# Mutating a nanobody against a DUF4982 domain

An arginine, with its long, positively charged side chain, marks a loop beside the strands that form this binding site. The target is a DUF4982 domain-containing protein from Xylanibacter muris, possibly just one domain of it, and the binder is a nanobody.

Target sequence: MPEAGKGKKTPMLHLCSKRFKERIHPETEVKAYTTCKEATLFVNGKKISTQKADSMHRVTWNITLRKGSNSIRVTANGGLQEETLWVLK

Starting nanobody: EVQLVESGGGLVQPGGSLRLSCAASGGTSSSIIDGWFRQAPGKEREFVAAILTSSGITAYADSVKGRFTISADNSKNTAYLQMNSLKPEDTAVYYCAKSANYYDYDWGQGTLVTVSS

All structures and outcomes here are model predictions, untested by experiment. Numbering is sequential along each chain, without an antibody scheme. Each mutant is made from, and compared with, the best design so far, the incumbent.

## S54Y and Y105D

The S54Y/Y105D mutant is likely to bind far less avidly than the starting nanobody. Originally, binder Ser54 hydrogen-bonds to target Glu83, while binder Tyr105 lies against target Arg66 and hydrogen-bonds to the Ser69 backbone. Aspartate might pair with arginine, but cannot replace the ring's surface. No reliable pose emerges to show what happens.

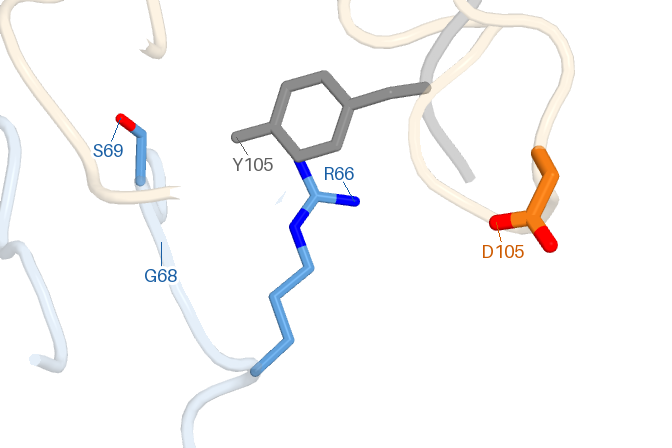
Y105D overlaid on the earlier pose near target Arg66, Gly68 and Ser69, with the old side chain gray, the new one orange and target residues blue. Throughout, dashed lines are the polar contacts of just the one model drawn; the description keeps to bonds found in a majority of the models.

## A50F and I57N

In the model, the A50F/I57N mutant engages the target much less strongly than the incumbent. In CDR2, Ala50 only grazes target Ser69 and Leu85, and Ile57 rests against target Glu83. The docking becomes uncertain, so crowding by phenylalanine and loss of isoleucine's packing are both just possibilities.

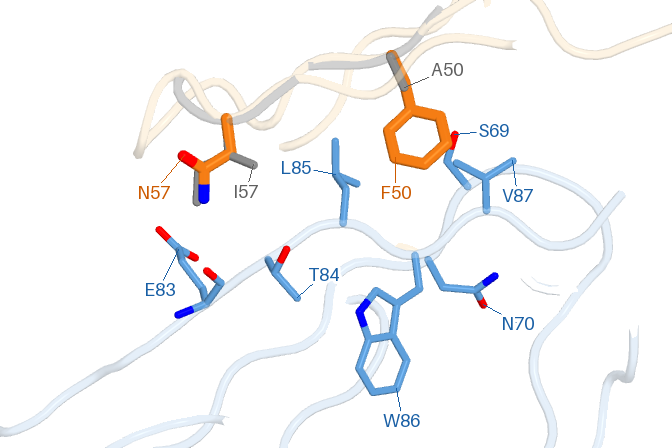
A50F and I57N overlaid on the earlier pose, with target Ser69, Glu83 and Leu85.

## I32Y and S99P

Once I32Y and S99P are introduced, the nanobody becomes a much weaker predicted binder. CDR1's Ile32 brushes target Asn44, Gly45 and Ser71, and CDR3's Ser99 hydrogen-bonds to target Arg66. Proline removes that hydroxyl and constrains the backbone, while tyrosine adds bulk. Either could explain the lack of a settled pose.

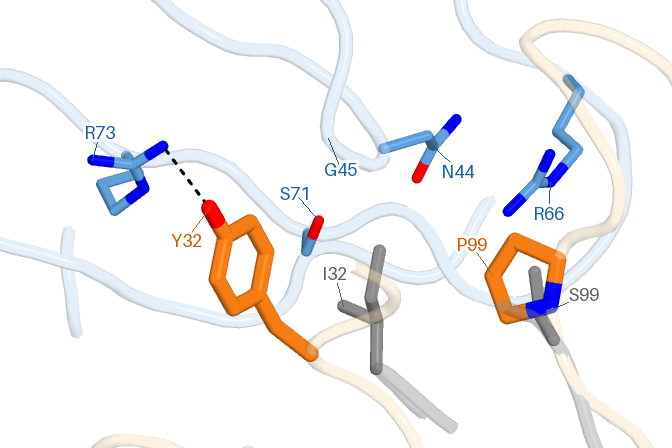
I32Y and S99P with target Asn44, Gly45, Arg66 and Ser71.

## I57A and D104Y

Together, I57A and D104Y are expected to hinder binding severely. Alanine lacks most of the surface that binder Ile57 lays against target Glu83. Binder Asp104 hardly reaches target Arg66, though its negative charge may help from a distance. The mutant cannot be placed with confidence.

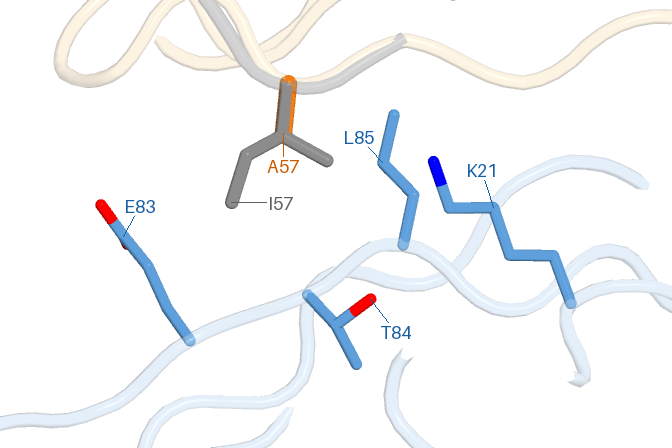
I57A overlaid on the earlier pose, near target Glu83, Thr84 and Leu85.

## T58W and A59L

Judged against the incumbent, the T58W/A59L mutant's computed hold is far looser. Binder Thr58 makes a backbone hydrogen bond with target Lys21, and binder Ala59 sits against target Leu85. Both replacements are larger and may not fit, though there is no trustworthy pose to check.

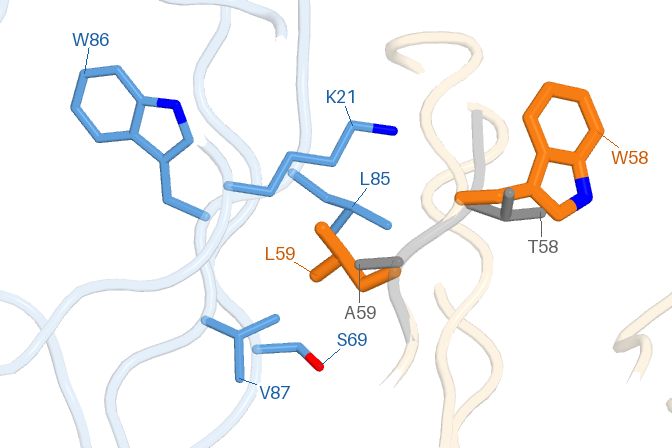
T58W and A59L overlaid on the earlier pose, with target Lys21, Leu85 and Val87.

## S54Y and S99R

Predicted affinity following S54Y and S99R increases greatly, and this mutant becomes the incumbent. Binder Tyr54 gives up serine's bond to target Glu83 and finds no stable partner. Binder Arg99 trades serine's bond to target Arg66 for packing against Asn44 and Arg66, plus hydrogen bonds to the Lys67 and Ser69 backbone. Binder Tyr102 now leans on Arg66 too, while binder Tyr105 shifts from there to target Gly68.

Two neighbouring arginines can repel, but guanidinium donates hydrogen bonds well to backbone carbonyls, which plausibly outweighs that cost. The contacts point to Arg99, although the mutations are not tested separately.

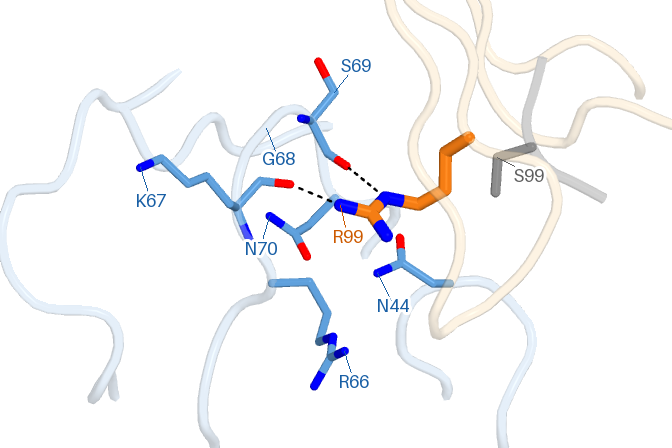
S99R with target Asn44, Arg66, Lys67 and Ser69.

## I33V and A50P

The I33V/A50P mutant is likely to bind much less avidly than the incumbent. CDR1's Ile33 covers target Ser69, Asn70, Ser71 and Leu85, so valine may fall short. Binder Ala50 makes little contact, but proline could distort its strand. No dependable pose distinguishes these explanations.

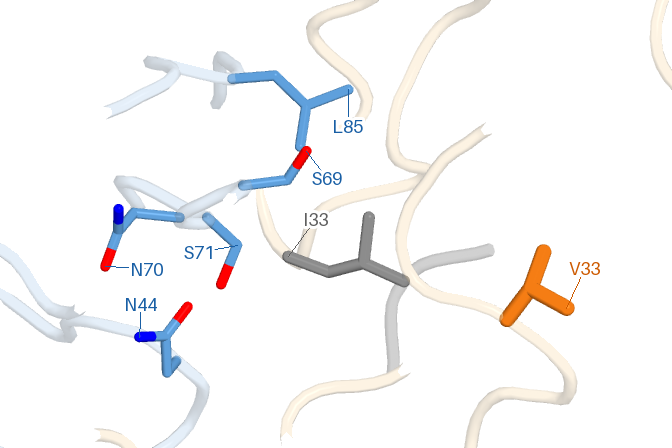
I33V overlaid on the earlier pose, with target Ser69, Asn70, Ser71 and Leu85.

## I51A and I57E

As modelled, the I51A/I57E mutant engages the target far less strongly than the incumbent, and its placement is unresolved. Binder Ile51 only skims target Leu85, but may support CDR2 from within. Glutamate replaces the binder isoleucine that rests on target Glu83, potentially bringing negative charges together.

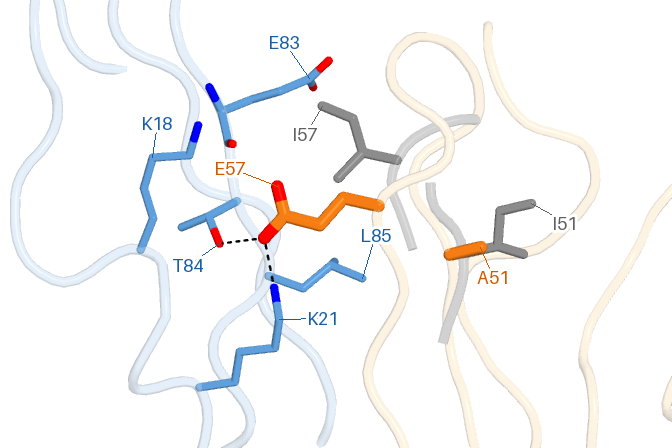
I51A and I57E with target Glu83, Thr84 and Leu85.

## I57D and N101Q

With I57D and N101Q in place, the nanobody is predicted to be a much weaker binder, with no convincing pose. Binder Asn101 scarcely meets target Asn44, and glutamine is a mild change. Swapping binder Ile57's packing on target Glu83 for another acid looks the likelier problem.

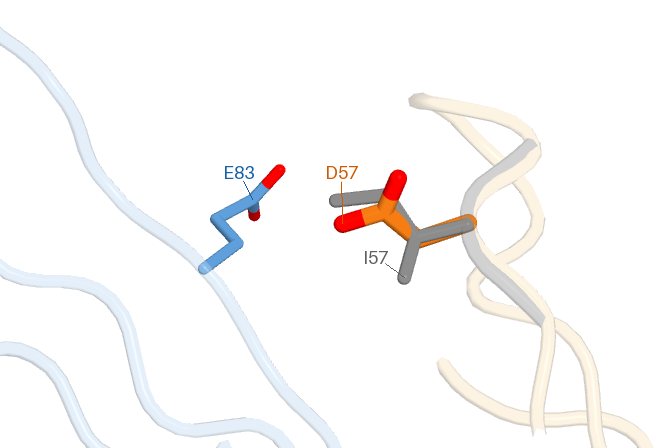
I57D overlaid on the earlier pose beside target Glu83.

## L52I and R99F

L52I with R99F is computed to hinder binding greatly. Binder Leu52 lies across target Ser71, Glu83 and Leu85, and isoleucine branches differently. Phenylalanine's ring cannot make binder Arg99's hydrogen bonds to the target loop. Because the docking is uncertain, the new contacts are unknown.

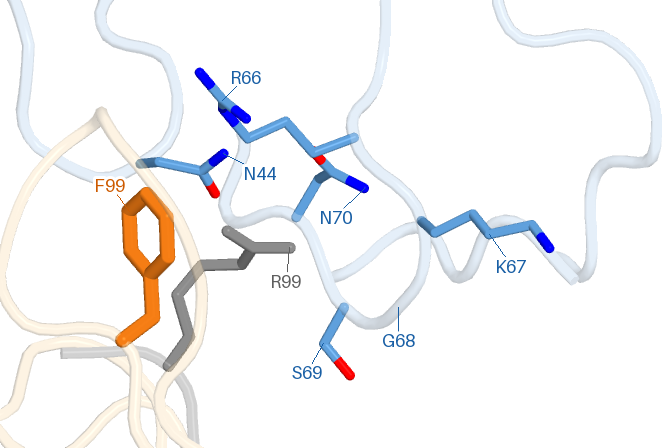
R99F with target Asn44, Arg66, Lys67 and Ser69.

## R99L and Y105Q

The R99L/Y105Q mutant's predicted hold is far looser than the incumbent's. Binder Leu99 keeps the packing on target Asn44, but loses Arg66 and the backbone bonds. Binder Gln105 merely grazes Arg66, giving up tyrosine's contacts with target Gly68 and Ser69, and binder Tyr102 comes off Arg66. Removing the charge repulsion apparently cannot repay these losses.

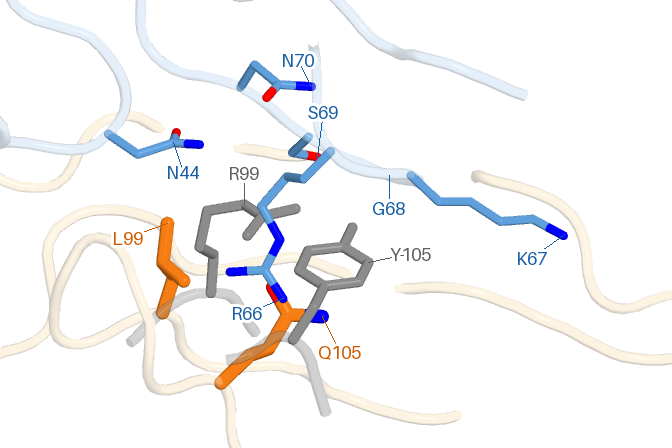
R99L and Y105Q with target Asn44, Arg66, Gly68 and Ser69.

## S55K and I57N

Computed affinity after S55K and I57N drops sharply. Lysine beside a glutamate sounds attractive, yet binder Lys55 only brushes target Gln81 and Glu83, where serine made a hydrogen bond. Binder Asn57 loses isoleucine's packing on Glu83, and binder Leu52 leaves target Ser71, although framework Phe47 gains contact with target Glu22. Close fit seems to matter more here than opposite charge.

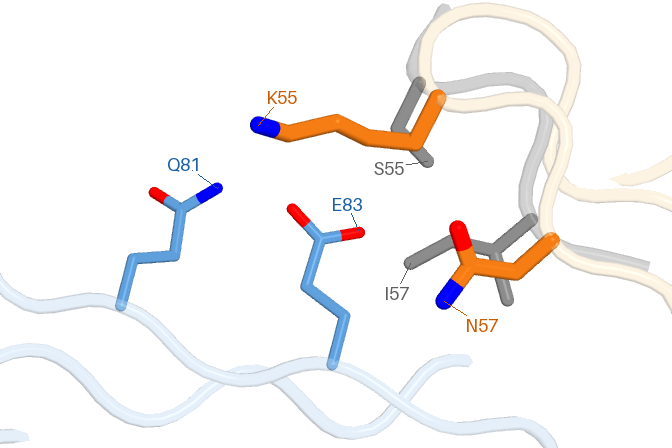
S55K and I57N with target Gln81 and Glu83.

## Y102S and Y103R

The Y102S/Y103R mutant is expected to bind far less avidly than the incumbent. Binder Tyr102 spreads over target Val43, Asn44, Lys46 and Arg66, whereas serine offers only a backbone hydrogen bond with Asn44. Binder Arg103 loses tyrosine's light contact with Lys46 and Arg66. A new salt bridge from binder Asp104 to Arg66 apparently cannot make up for the missing aromatic surface.

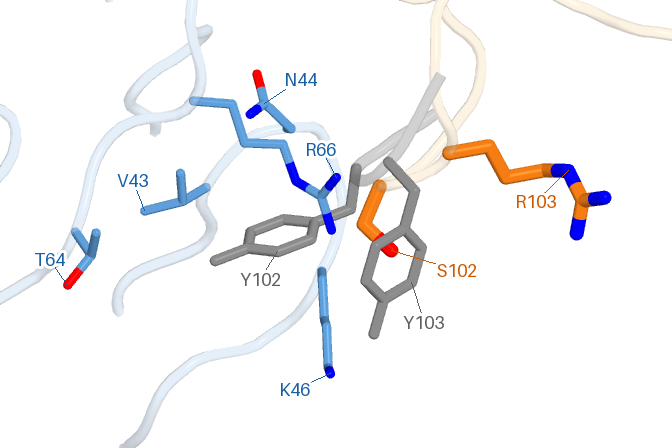
Y102S and Y103R with target Val43, Asn44, Lys46 and Arg66.

## T28K and L52T

The T28K/L52T mutant is predicted to engage the target more strongly than the incumbent, and replaces it. Binder position 28 has no lasting target contact before or after. Binder Thr52 gives up leucine's contact with target Ser71, but still packs against Glu83 and Leu85 and adds a hydrogen bond to Glu83. Binder Tyr54 now settles against target Arg73 and Gln81, hydrogen-bonding to the latter. The smaller threonine may let CDR2 seat better, though a contribution from Lys28 cannot be excluded.

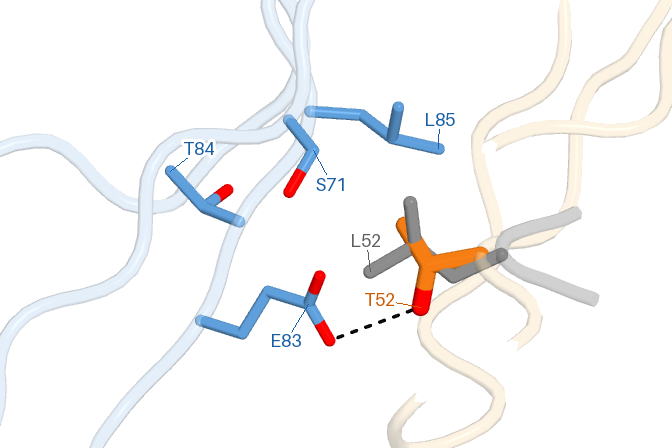
L52T with target Ser71, Glu83 and Leu85.

## Y54T and R99S

Once Y54T and R99S are made, the modelled nanobody becomes a much weaker binder, without a reliable pose. Threonine probably cannot match binder Tyr54's reach to target Arg73 and Gln81, nor serine match binder Arg99's reach to the Lys67 and Ser69 backbone.

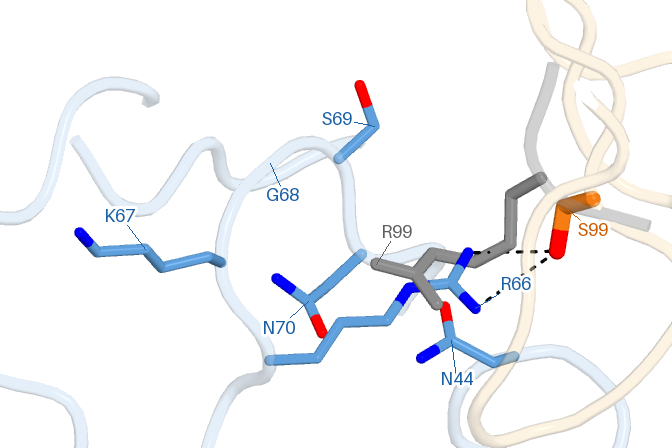
R99S with target Asn44, Arg66, Lys67 and Ser69.

## I51V and R99V

I51V and R99V together are predicted to hinder binding badly. Binder Val51 grazes target Leu85 just as isoleucine does, while binder Val99 retains only the packing on target Asn44. Binder Ile33, Tyr102 and Tyr105 lose their packing on target Leu85, Arg66 and Gly68, respectively. New contacts from binder Ala50 to Leu85 and Tyr105 to Asn44 seem insufficient. As with leucine, this suggests Arg99 also helps position its neighbours.

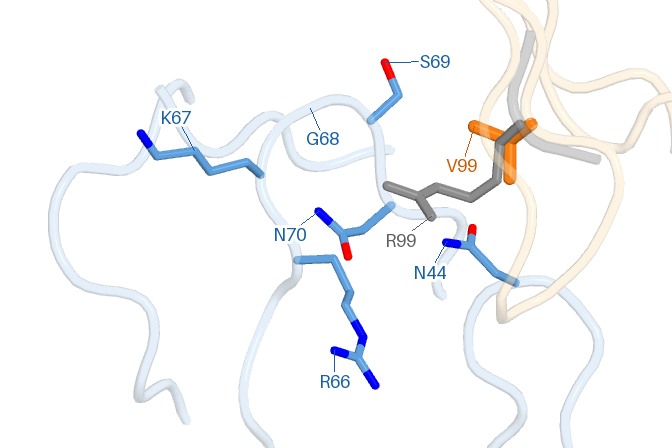
R99V with target Asn44, Arg66, Lys67 and Ser69.

## Y54S and R99S

Against the incumbent, the Y54S/R99S mutant's expected hold is far looser, and its docking is uncertain. Restoring both original serines removes the side chains that reach target Arg73 and Gln81 and the Lys67 and Ser69 backbone. The pair evidently still matters with Lys28 and Thr52 present, though their shares remain unknown.

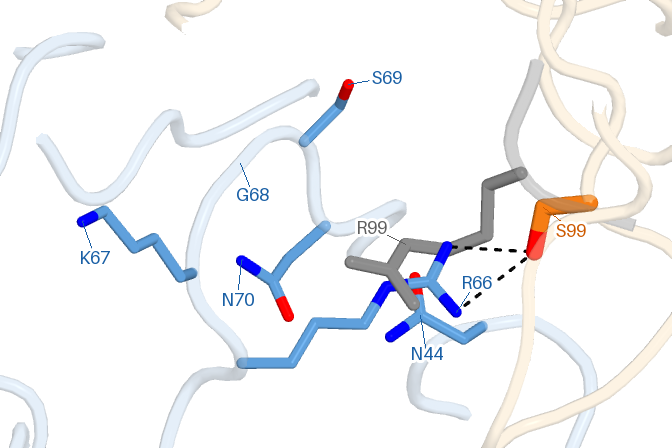
R99S beside the target's Arg66, Lys67 and Gly68.

## What this target wants

The best design carries T28K, L52T, S54Y and S99R. It is predicted to bind far better than the starting nanobody, with a confidently modelled interface.

Final nanobody: EVQLVESGGGLVQPGGSLRLSCAASGGKSSSIIDGWFRQAPGKEREFVAAITTYSGITAYADSVKGRFTISADNSKNTAYLQMNSLKPEDTAVYYCAKRANYYDYDWGQGTLVTVSS

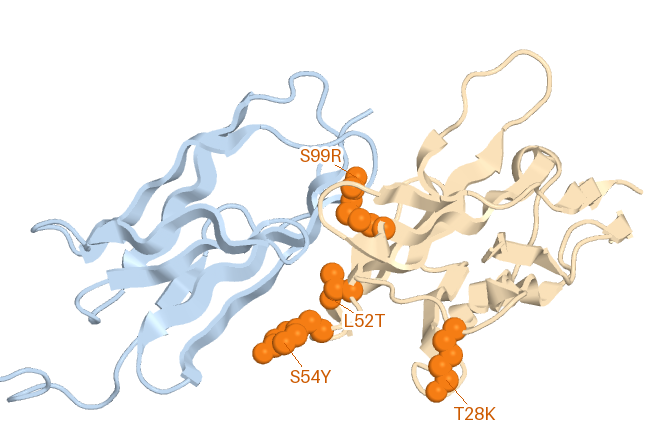
The final complex, with the target pale blue, the binder pale orange and side chains that differ from the start as orange spheres.

Around target Arg66, the predictions favor a long hydrogen-bond donor at binder position 99, namely arginine, flanked by aromatic rings. Binder Tyr102 covers target Val43, Asn44, Lys46 and Arg66, Tyr103 hydrogen-bonds to Lys46, and Tyr105 holds Gly68 and the Ser69 backbone.

Around target Glu83, they favor small hydroxyl side chains at binder positions 52 and 55, isoleucine at 57, and tyrosine at 54 reaching Arg73 and Gln81. Binder Ile33, Phe47 and Ala59 supply nonpolar packing across target Leu85, Val87 and Phe20.

They disfavor hydrophobic replacements for Arg99, loss of the rings at 102 and 105, small, polar or acidic residues at 57, added bulk at 50, 58 and 59, and proline at 50 or 99. Since every mutant changes two positions, these cautions rest on paired results.